Biochemist: A methionine on one strand stands out at this site, flanked by nonpolar residues and nearby acidic ones. The target is F420H(2):quinone oxidoreductase from Stenotrophomonas, possibly just one domain, and the binder is a helical minibinder of 71 residues.

Target: MLRAVAYRSVAVPGIDAPRLERIVHGAQRFNRMAGVTGAMLFDGARFLQYIEGPEDGIEGAIGRIRSSSDHERLHMLGDSVIETRRFPSWDMSCLMQPNTVLDRLFVAPWGSMDRSLDPAGNPVGGLLLLRRLID

Starting binder: SEDFEEAFYELFNEVSRLSRRRKDRDLDQAAYDYFFAFKDAQRSPGSASKRREFQRSKDRLERLVERLKRQ

Predicted complex (target, then binder):
Amino acid sequence: MLRAVAYRSVAVPGIDAPRLERIVHGAQRFNRMAGVTGAMLFDGARFLQYIEGPEDGIEGAIGRIRSSSDHERLHMLGDSVIETRRFPSWDMSCLMQPNTVLDRLFVAPWGSMDRSLDPAGNPVGGLLLLRRLID
Amino acid sequence: SEDFEEAFYELFNEVSRLSRRRKDRDLDQAAYDYFFAFKDAQRSPGSASKRREFQRSKDRLERLVERLKRQ
Repeated sequence: MLRAVAYRSVAVPGIDAPRLERIVHGAQRFNRMAGVTGAMLFDGARFLQYIEGPEDGIEGAIGRIRSSSDHERLHMLGDSVIETRRFPSWDMSCLMQPNTVLDRLFVAPWGSMDRSLDPAGNPVGGLLLLRRLID
Repeated sequence: SEDFEEAFYELFNEVSRLSRRRKDRDLDQAAYDYFFAFKDAQRSPGSASKRREFQRSKDRLERLVERLKRQ
């Protein structure tokens, strides 16, 4: 059984390039061992992360995310069971984006993630918007 | 200003794709330095020192990219 989670958060003050590199590398190491794939977006102040994988791997990743001192104001955007991975080859690379892109993703619907990849879906889901950025 | 931002993100995205393929930690760090220098320059558009830092980070990144493409 696969599970997908999307969340947003606010980076703590003082995040710089070395600290961001450590954040990303730490997520990559944990997620590789946990069978978790996904992506992280950063605009200089705020994070959005999408993760997918086996239930126990996702539970472990969420625990790590909730205990992290690198961000605050964690807010879950979506959490659902999925049939297949959406980003099976993504190793949690961090994509730097303008704040306007994150603004759009934060207000998009993240409900049923199986339906949010439907190009005919209306309104356009957060997962589809994320997929367009990655492709 | 909008064209400047688009050009920045075009280069940054190209670099990110190269970095994922090559798994190069120095390229990752240079890309992050460039991103933060860009944000600092945006916050302080009248600062000559922030513009110089941004240009230096861009030049360093371009040299690393050129080196990696020749490999």

Structural biologist: All the structures and binding effects here are computed, and none has been tested experimentally.

Biochemist: The first trial pairs Tyr9Asn with Tyr32Phe. The binder's Tyr9 rests on target Met96, Gln97 and Pro98, and its Tyr32 on target Ala17, Leu20, Glu21 and Met96. Should this pair be avoided?

Structural biologist: Yes, predicted binding drops sharply, and the binder finds no reliable placement. This trial alone cannot say which swap is responsible.

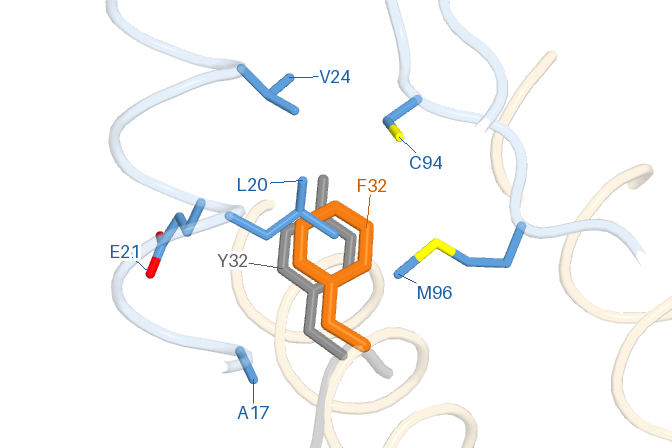
Tyr32Phe near target Ala17, Leu20, Glu21 and Met96, with the old side chain gray, the new one orange and target residues blue. Only one of the repeated predictions is pictured each time, with dashes for its possible hydrogen bonds; the text goes by what most predictions agree on, which may be fewer bonds.

Biochemist: Take Tyr32Phe alone, removing just the hydroxyl. What is the consequence for binding?

Structural biologist: None, as predicted. Phenylalanine keeps the same neighbors and adds target Val24. The hydroxyl seems dispensable, which implicates Tyr9Asn in the previous loss. We keep the starting design.

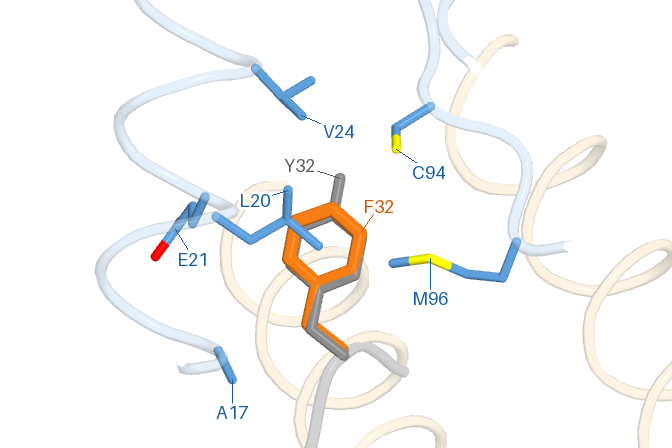
Tyr32Phe among target Ala17, Leu20, Glu21, Val24 and Met96.

Biochemist: Gln29, on the binder's second helix, only grazes target Ala17 and Pro18. If we make Gln29Arg, do we lose affinity?

Structural biologist: No, we are predicted to gain it. Arginine lies against target Pro18 and Glu21 and forms a salt bridge with the latter. Its reach and charge probably outweigh the contacts lost: binder Arg25's bridge to that same glutamate, and binder Arg20's packing on target Ser93. This becomes the best design so far.

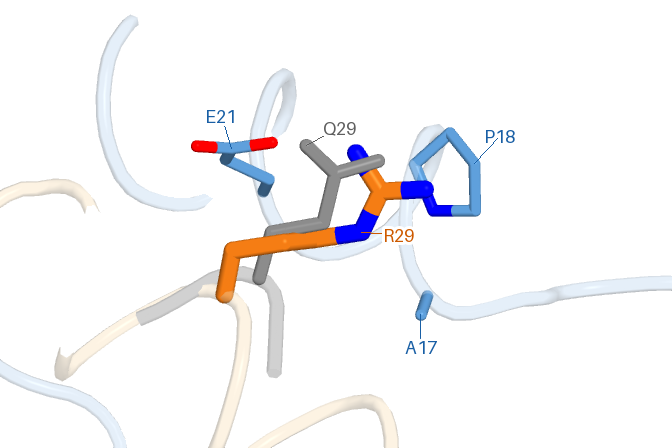
Gln29Arg beside target Ala17, Pro18 and Glu21.

Biochemist: Glu10, on the binder's first helix, has no lasting contact with the target. Should Glu10Asp be avoided?

Structural biologist: Not necessarily; it is predicted to be neutral. Aspartate keeps the charge and also stays clear of the target. Glu10 remains.

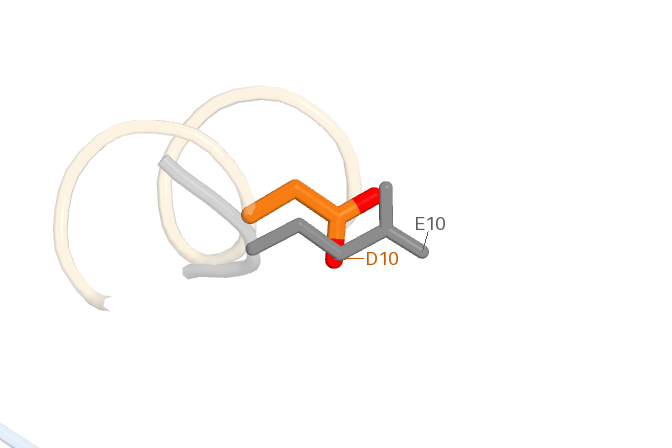
Glu10Asp, with no target residue close enough to draw.

Biochemist: Now Arg17Leu with Arg29Ala. These binder arginines form salt bridges with target Asp135 and Glu21, respectively. A verdict on the effect?

Structural biologist: Decline, in the model. Leucine merely brushes target Ile134, and alanine hardly reaches Glu21. Losing the charge pairs is the likely cause, though their shares are unknown. Both arginines stay.

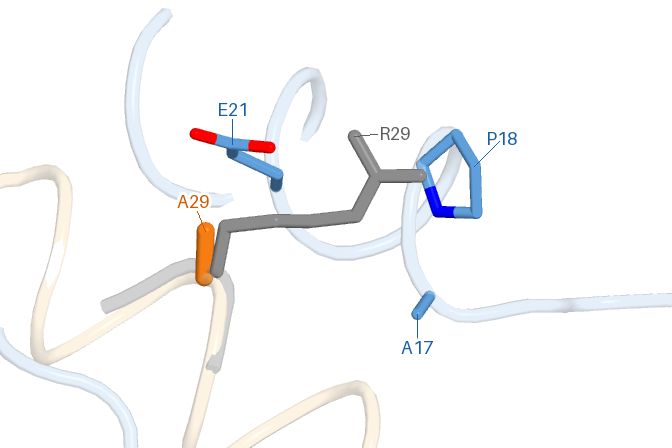
Arg29Ala near target Ala17, Pro18 and Glu21.

Biochemist: Arg29Asn with Tyr32Leu changes both binder residues that lie against target Glu21. Do we lose affinity?

Structural biologist: Yes, predicted affinity falls. Asparagine scarcely touches Glu21, leucine retains only target Ala17 and Met96, and binder Lys23 loses its salt bridge to target Asp91. Shorter side chains may cover the target helix less well, but either swap could be the cause. Neither is kept.

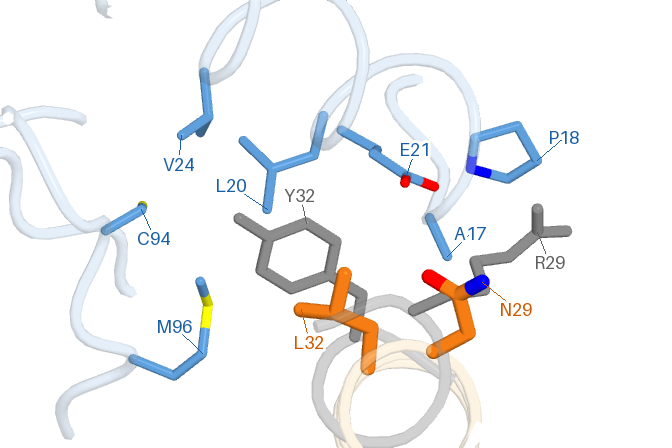
Arg29Asn and Tyr32Leu facing target Ala17, Pro18, Leu20, Glu21 and Met96.

Biochemist: That Lys23 sits in a binder loop, paired with target Asp91. Should Lys23Gly be avoided?

Structural biologist: Not necessarily; computed binding is about the same. Glycine gives up the bridge, so this pairing apparently contributes little, perhaps because water competes for it. We leave the lysine.

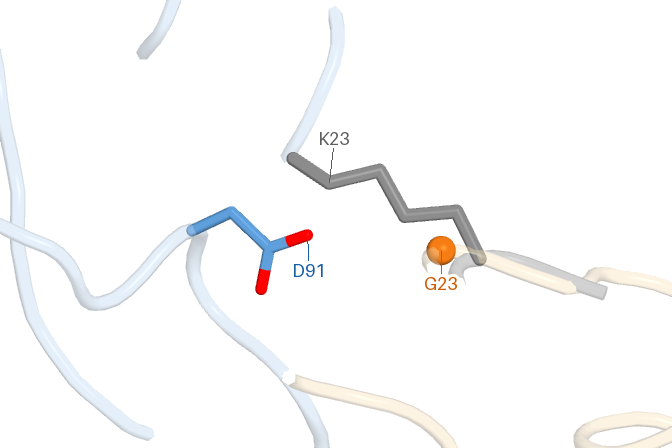
Lys23Gly near target Asp91.

Biochemist: Next is Glu6Arg with Tyr32Phe. Binder Glu6 makes no steady target contact, while Tyr32 still lies between the target helix and Met96. The consequence?

Structural biologist: None, by prediction. Arg6 stays off the target, and phenylalanine again adds target Val24. The charge reversal seems to matter little here, and neither swap is adopted.

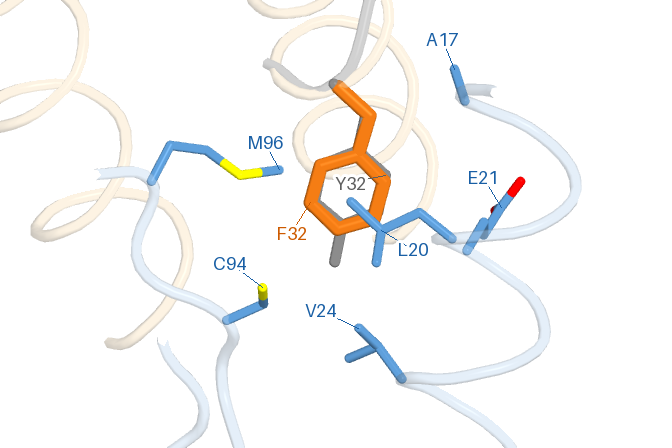
Tyr32Phe beside target Leu20, Glu21, Val24 and Met96.

Biochemist: Binder Phe36, a turn beyond Tyr32, covers target Ile15, Asp16, Ala17, Leu20 and Phe42. If we make Tyr32Arg and Phe36Ala, do we lose affinity?

Structural biologist: Yes, the predicted loss is large, with no dependable bound arrangement. Putting a charge against a largely nonpolar patch and removing a ring could each be costly. Both are discarded.

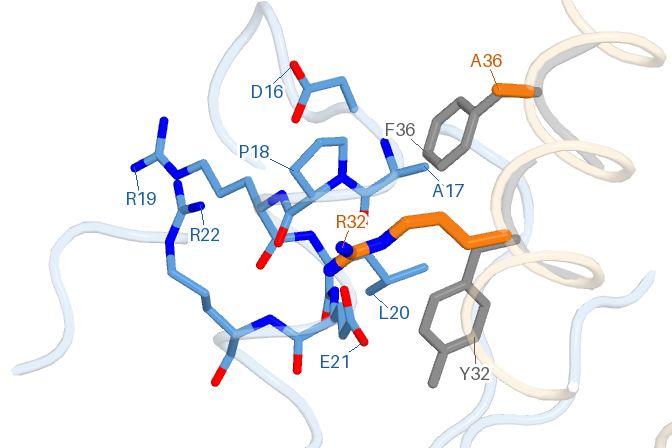
Tyr32Arg and Phe36Ala laid onto the earlier design's pose, near target Asp16, Ala17, Leu20 and Glu21.

Biochemist: Tyr32Met replaces the ring lying on target Ala17, Leu20, Glu21 and Met96 with an unbranched chain. Should it be avoided?

Structural biologist: No, it boosts predicted binding, even though binder Lys23 loses its bridge. Methionine nestles against target Leu20, Glu21 and Met96. It makes no new contacts, so I can only infer that a flexible, nonpolar chain fits better than a ring. This is now the best design so far.

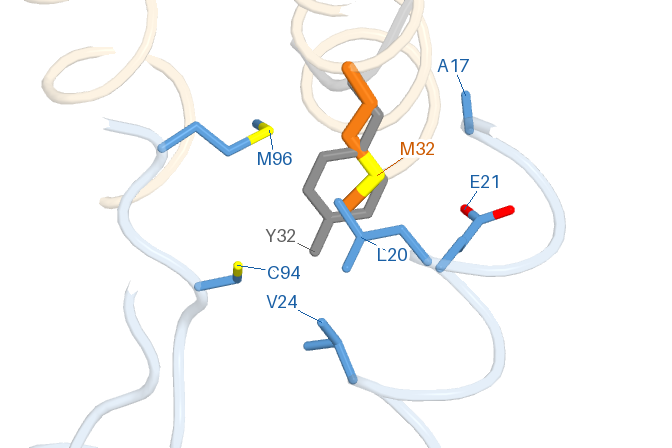
Tyr32Met among target Ala17, Leu20, Glu21 and Met96.

Biochemist: And Tyr9Met, where the binder's ring currently rests on target Gln97 and Pro98? One word.

Structural biologist: Decline, as modelled. Methionine holds only Pro98, although binder Arg20 gains a hydrogen bond to the backbone of target Ile134. A broad, flat ring probably covers this loop better, so Tyr9 stays.

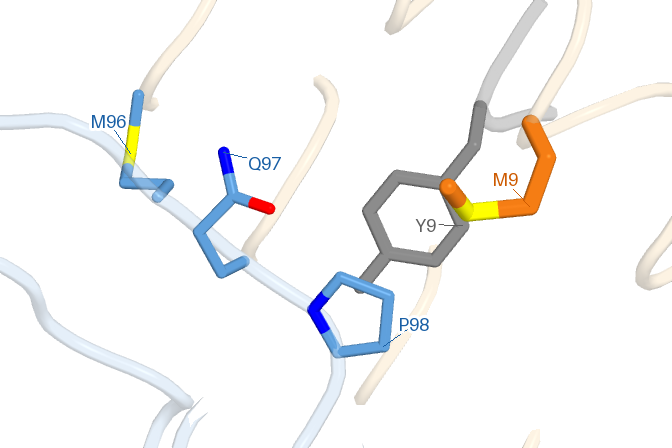
Tyr9Met beside target Met96, Gln97 and Pro98.

Biochemist: Consider Glu6Arg with Phe54Met, on the binder's first and third helices. Neither original residue holds onto the target. Do we lose affinity?

Structural biologist: No, the prediction is a gain, and both carry forward. Neither new residue engages the target. Elsewhere, binder Tyr9 picks up target Met96 and binder Met32 picks up target Val24, while binder Lys39 loses its hydrogen bond to target Asp43's backbone. The contacts don't clearly explain the gain. Glu6Arg's earlier neutral showing hints at Phe54Met, but that swap is not isolated.

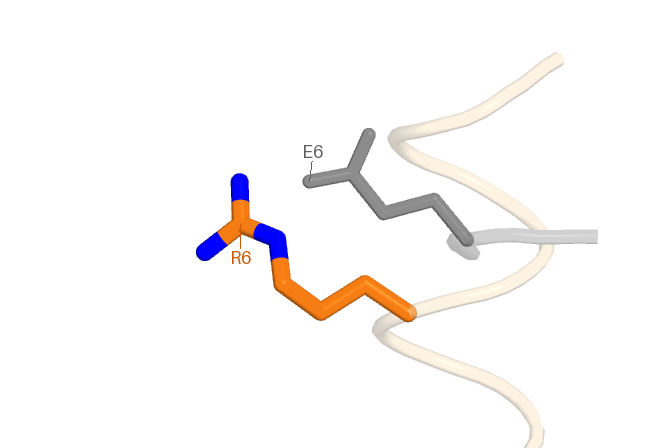
Glu6Arg, with no target residue near enough to show.

Biochemist: Binder Tyr9 now spans target Met96, Gln97 and Pro98. Should Tyr9Trp be avoided?

Structural biologist: Not necessarily; the model finds it neutral. Tryptophan covers the same stretch, consistent with a preference for aromatics. Binder Arg20 gains target Leu95 and Lys39 recovers its hydrogen bond, but Met32 slips off target Ala17 and Val24. We keep tyrosine.

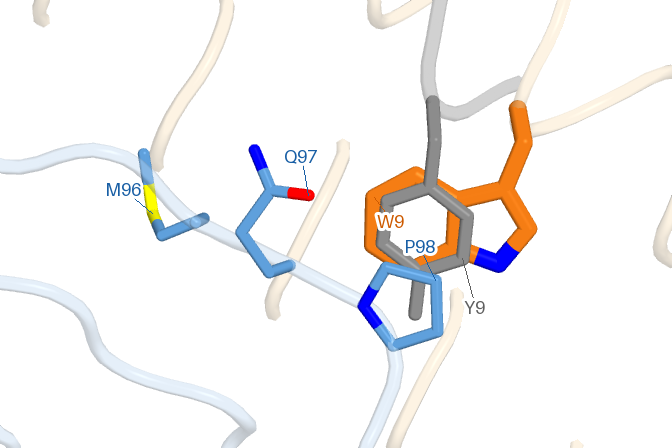
Tyr9Trp against target Met96, Gln97 and Pro98.

Biochemist: Then Ser16Gln with Ala31Leu. Binder Ser16 just skims target Trp90 and Leu95, and binder Ala31 has no regular partner. Your one word?

Structural biologist: Improvement, by prediction. Glutamine leans on target Leu95 and hydrogen-bonds to Met96's backbone, while leucine lightly touches Met96. Binder Lys39 regains its hydrogen bond, and Tyr9 leaves Met96. An amide long enough to reach the strand plausibly helps, but the swaps share the credit. Both enter the best design so far.

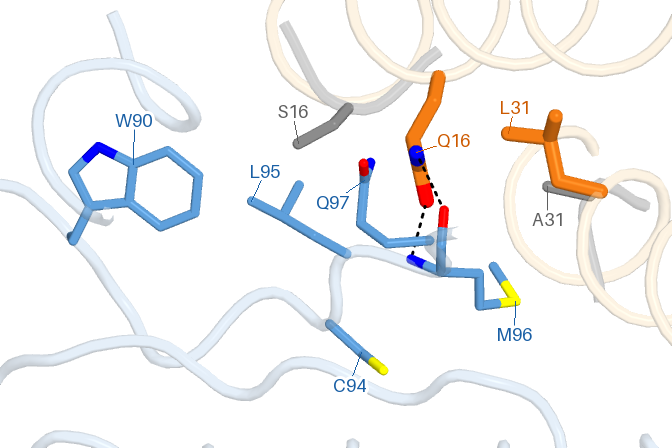
Ser16Gln and Ala31Leu around target Trp90, Cys94, Leu95 and Met96.

Biochemist: Binder Phe35 sits on target Phe42, Asp43, Gly44 and Met96. If we make Phe35Ser, do we lose affinity?

Structural biologist: Yes, predicted affinity falls steeply, and no convincing complex emerges. A small, polar serine presumably cannot fill the ring's place between Phe42 and Met96. Phe35 stays.

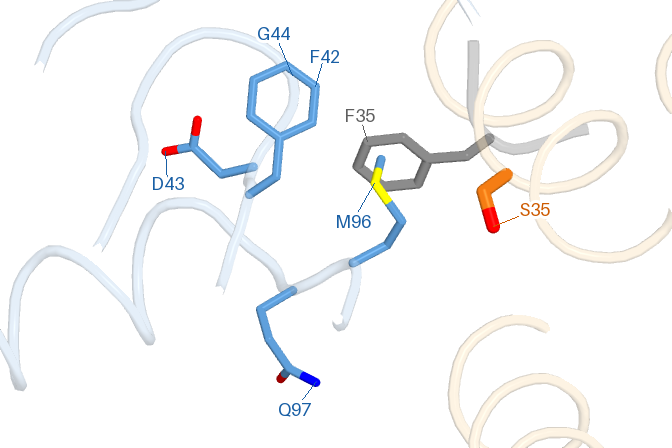
Phe35Ser near target Phe42, Asp43, Gly44 and Met96.

Biochemist: Binder Leu31 and Asp33 make only glancing contact with target Met96 and Ala17, respectively. Should Leu31Tyr with Asp33Ser be avoided?

Structural biologist: Yes, predicted binding drops greatly. Yet tyrosine presses on Met96 and hydrogen-bonds to target Cys94's backbone, while serine still grazes Ala17. Binder Arg29 comes off target Pro18, but the contacts hardly explain so large a fall. Neither swap is kept.

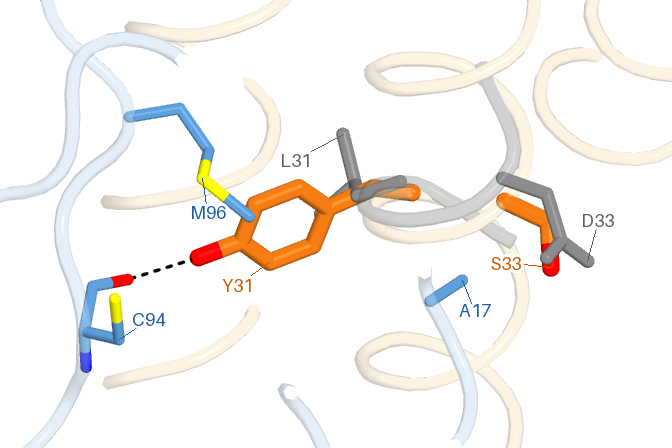
Leu31Tyr and Asp33Ser near target Ala17, Cys94 and Met96.

Biochemist: Take Arg29Leu with Lys39Gln. Binder Arg29 lies on target Pro18 and pairs with Glu21, and binder Lys39 bonds to target Asp43's backbone. The effect?

Structural biologist: Decline, according to the prediction. Glutamine preserves the hydrogen bond, and leucine contacts target Ala17, Pro18 and Glu21 without a charge pair. Binder Arg25 resumes its bridge to Glu21 and Arg20 bonds to target Ile134's backbone, evidently without compensating. Every variant that replaces Arg29 fares worse, which suggests it matters, though each includes another swap. We keep both original residues.

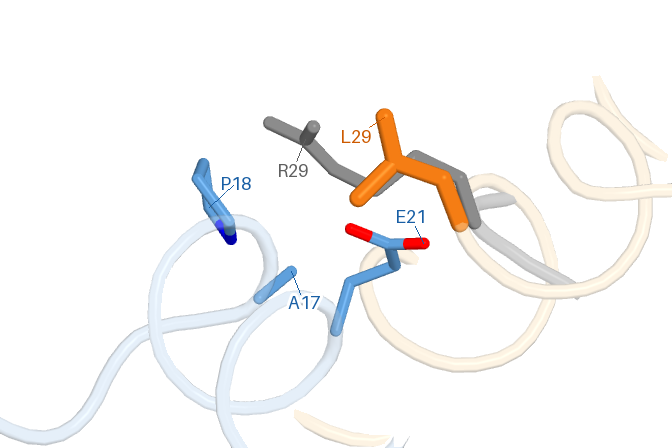
Arg29Leu beside target Ala17, Pro18 and Glu21.

Biochemist: Which design is best overall?

Structural biologist: The one carrying Glu6Arg, Ser16Gln, Gln29Arg, Ala31Leu, Tyr32Met and Phe54Met. Its predicted binding is far better than the starting design's, and its interface is confidently modelled.

Final binder: SEDFERAFYELFNEVQRLSRRRKDRDLDRALMDYFFAFKDAQRSPGSASKRREMQRSKDRLERLVERLKRQ

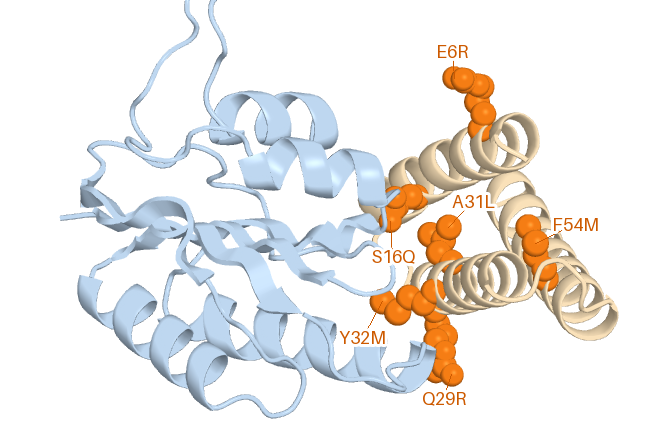
The whole final complex, with the target pale blue, the binder pale orange and side chains that differ from the start as orange spheres.

Biochemist: So what does this target want from a binder?

Structural biologist: The predictions favor nonpolar cover around target Met96, supplied by binder Phe12, Met32 and Phe35, with Phe36 over target Leu20 and Phe42. Position 35 does best with its ring, position 32 with methionine ahead of the aromatics, and position 9 with tyrosine or tryptophan over target Gln97 and Pro98. At the edges, they favor Arg29 paired with target Glu21 and, as a pair, Gln16 reaching the strand backbone and Leu31 beside Met96. Binder Arg20, Arg25 and Lys39 complete the rim at target Trp90, His25 and Asp43.

The predictions argue against small polar residues at binder positions 9 and 35, against combining a charge at 32 with alanine at 36, and probably against giving up Arg29. Leu31Tyr with Asp33Ser is also disfavored, a reminder that new contacts do not guarantee better predicted binding.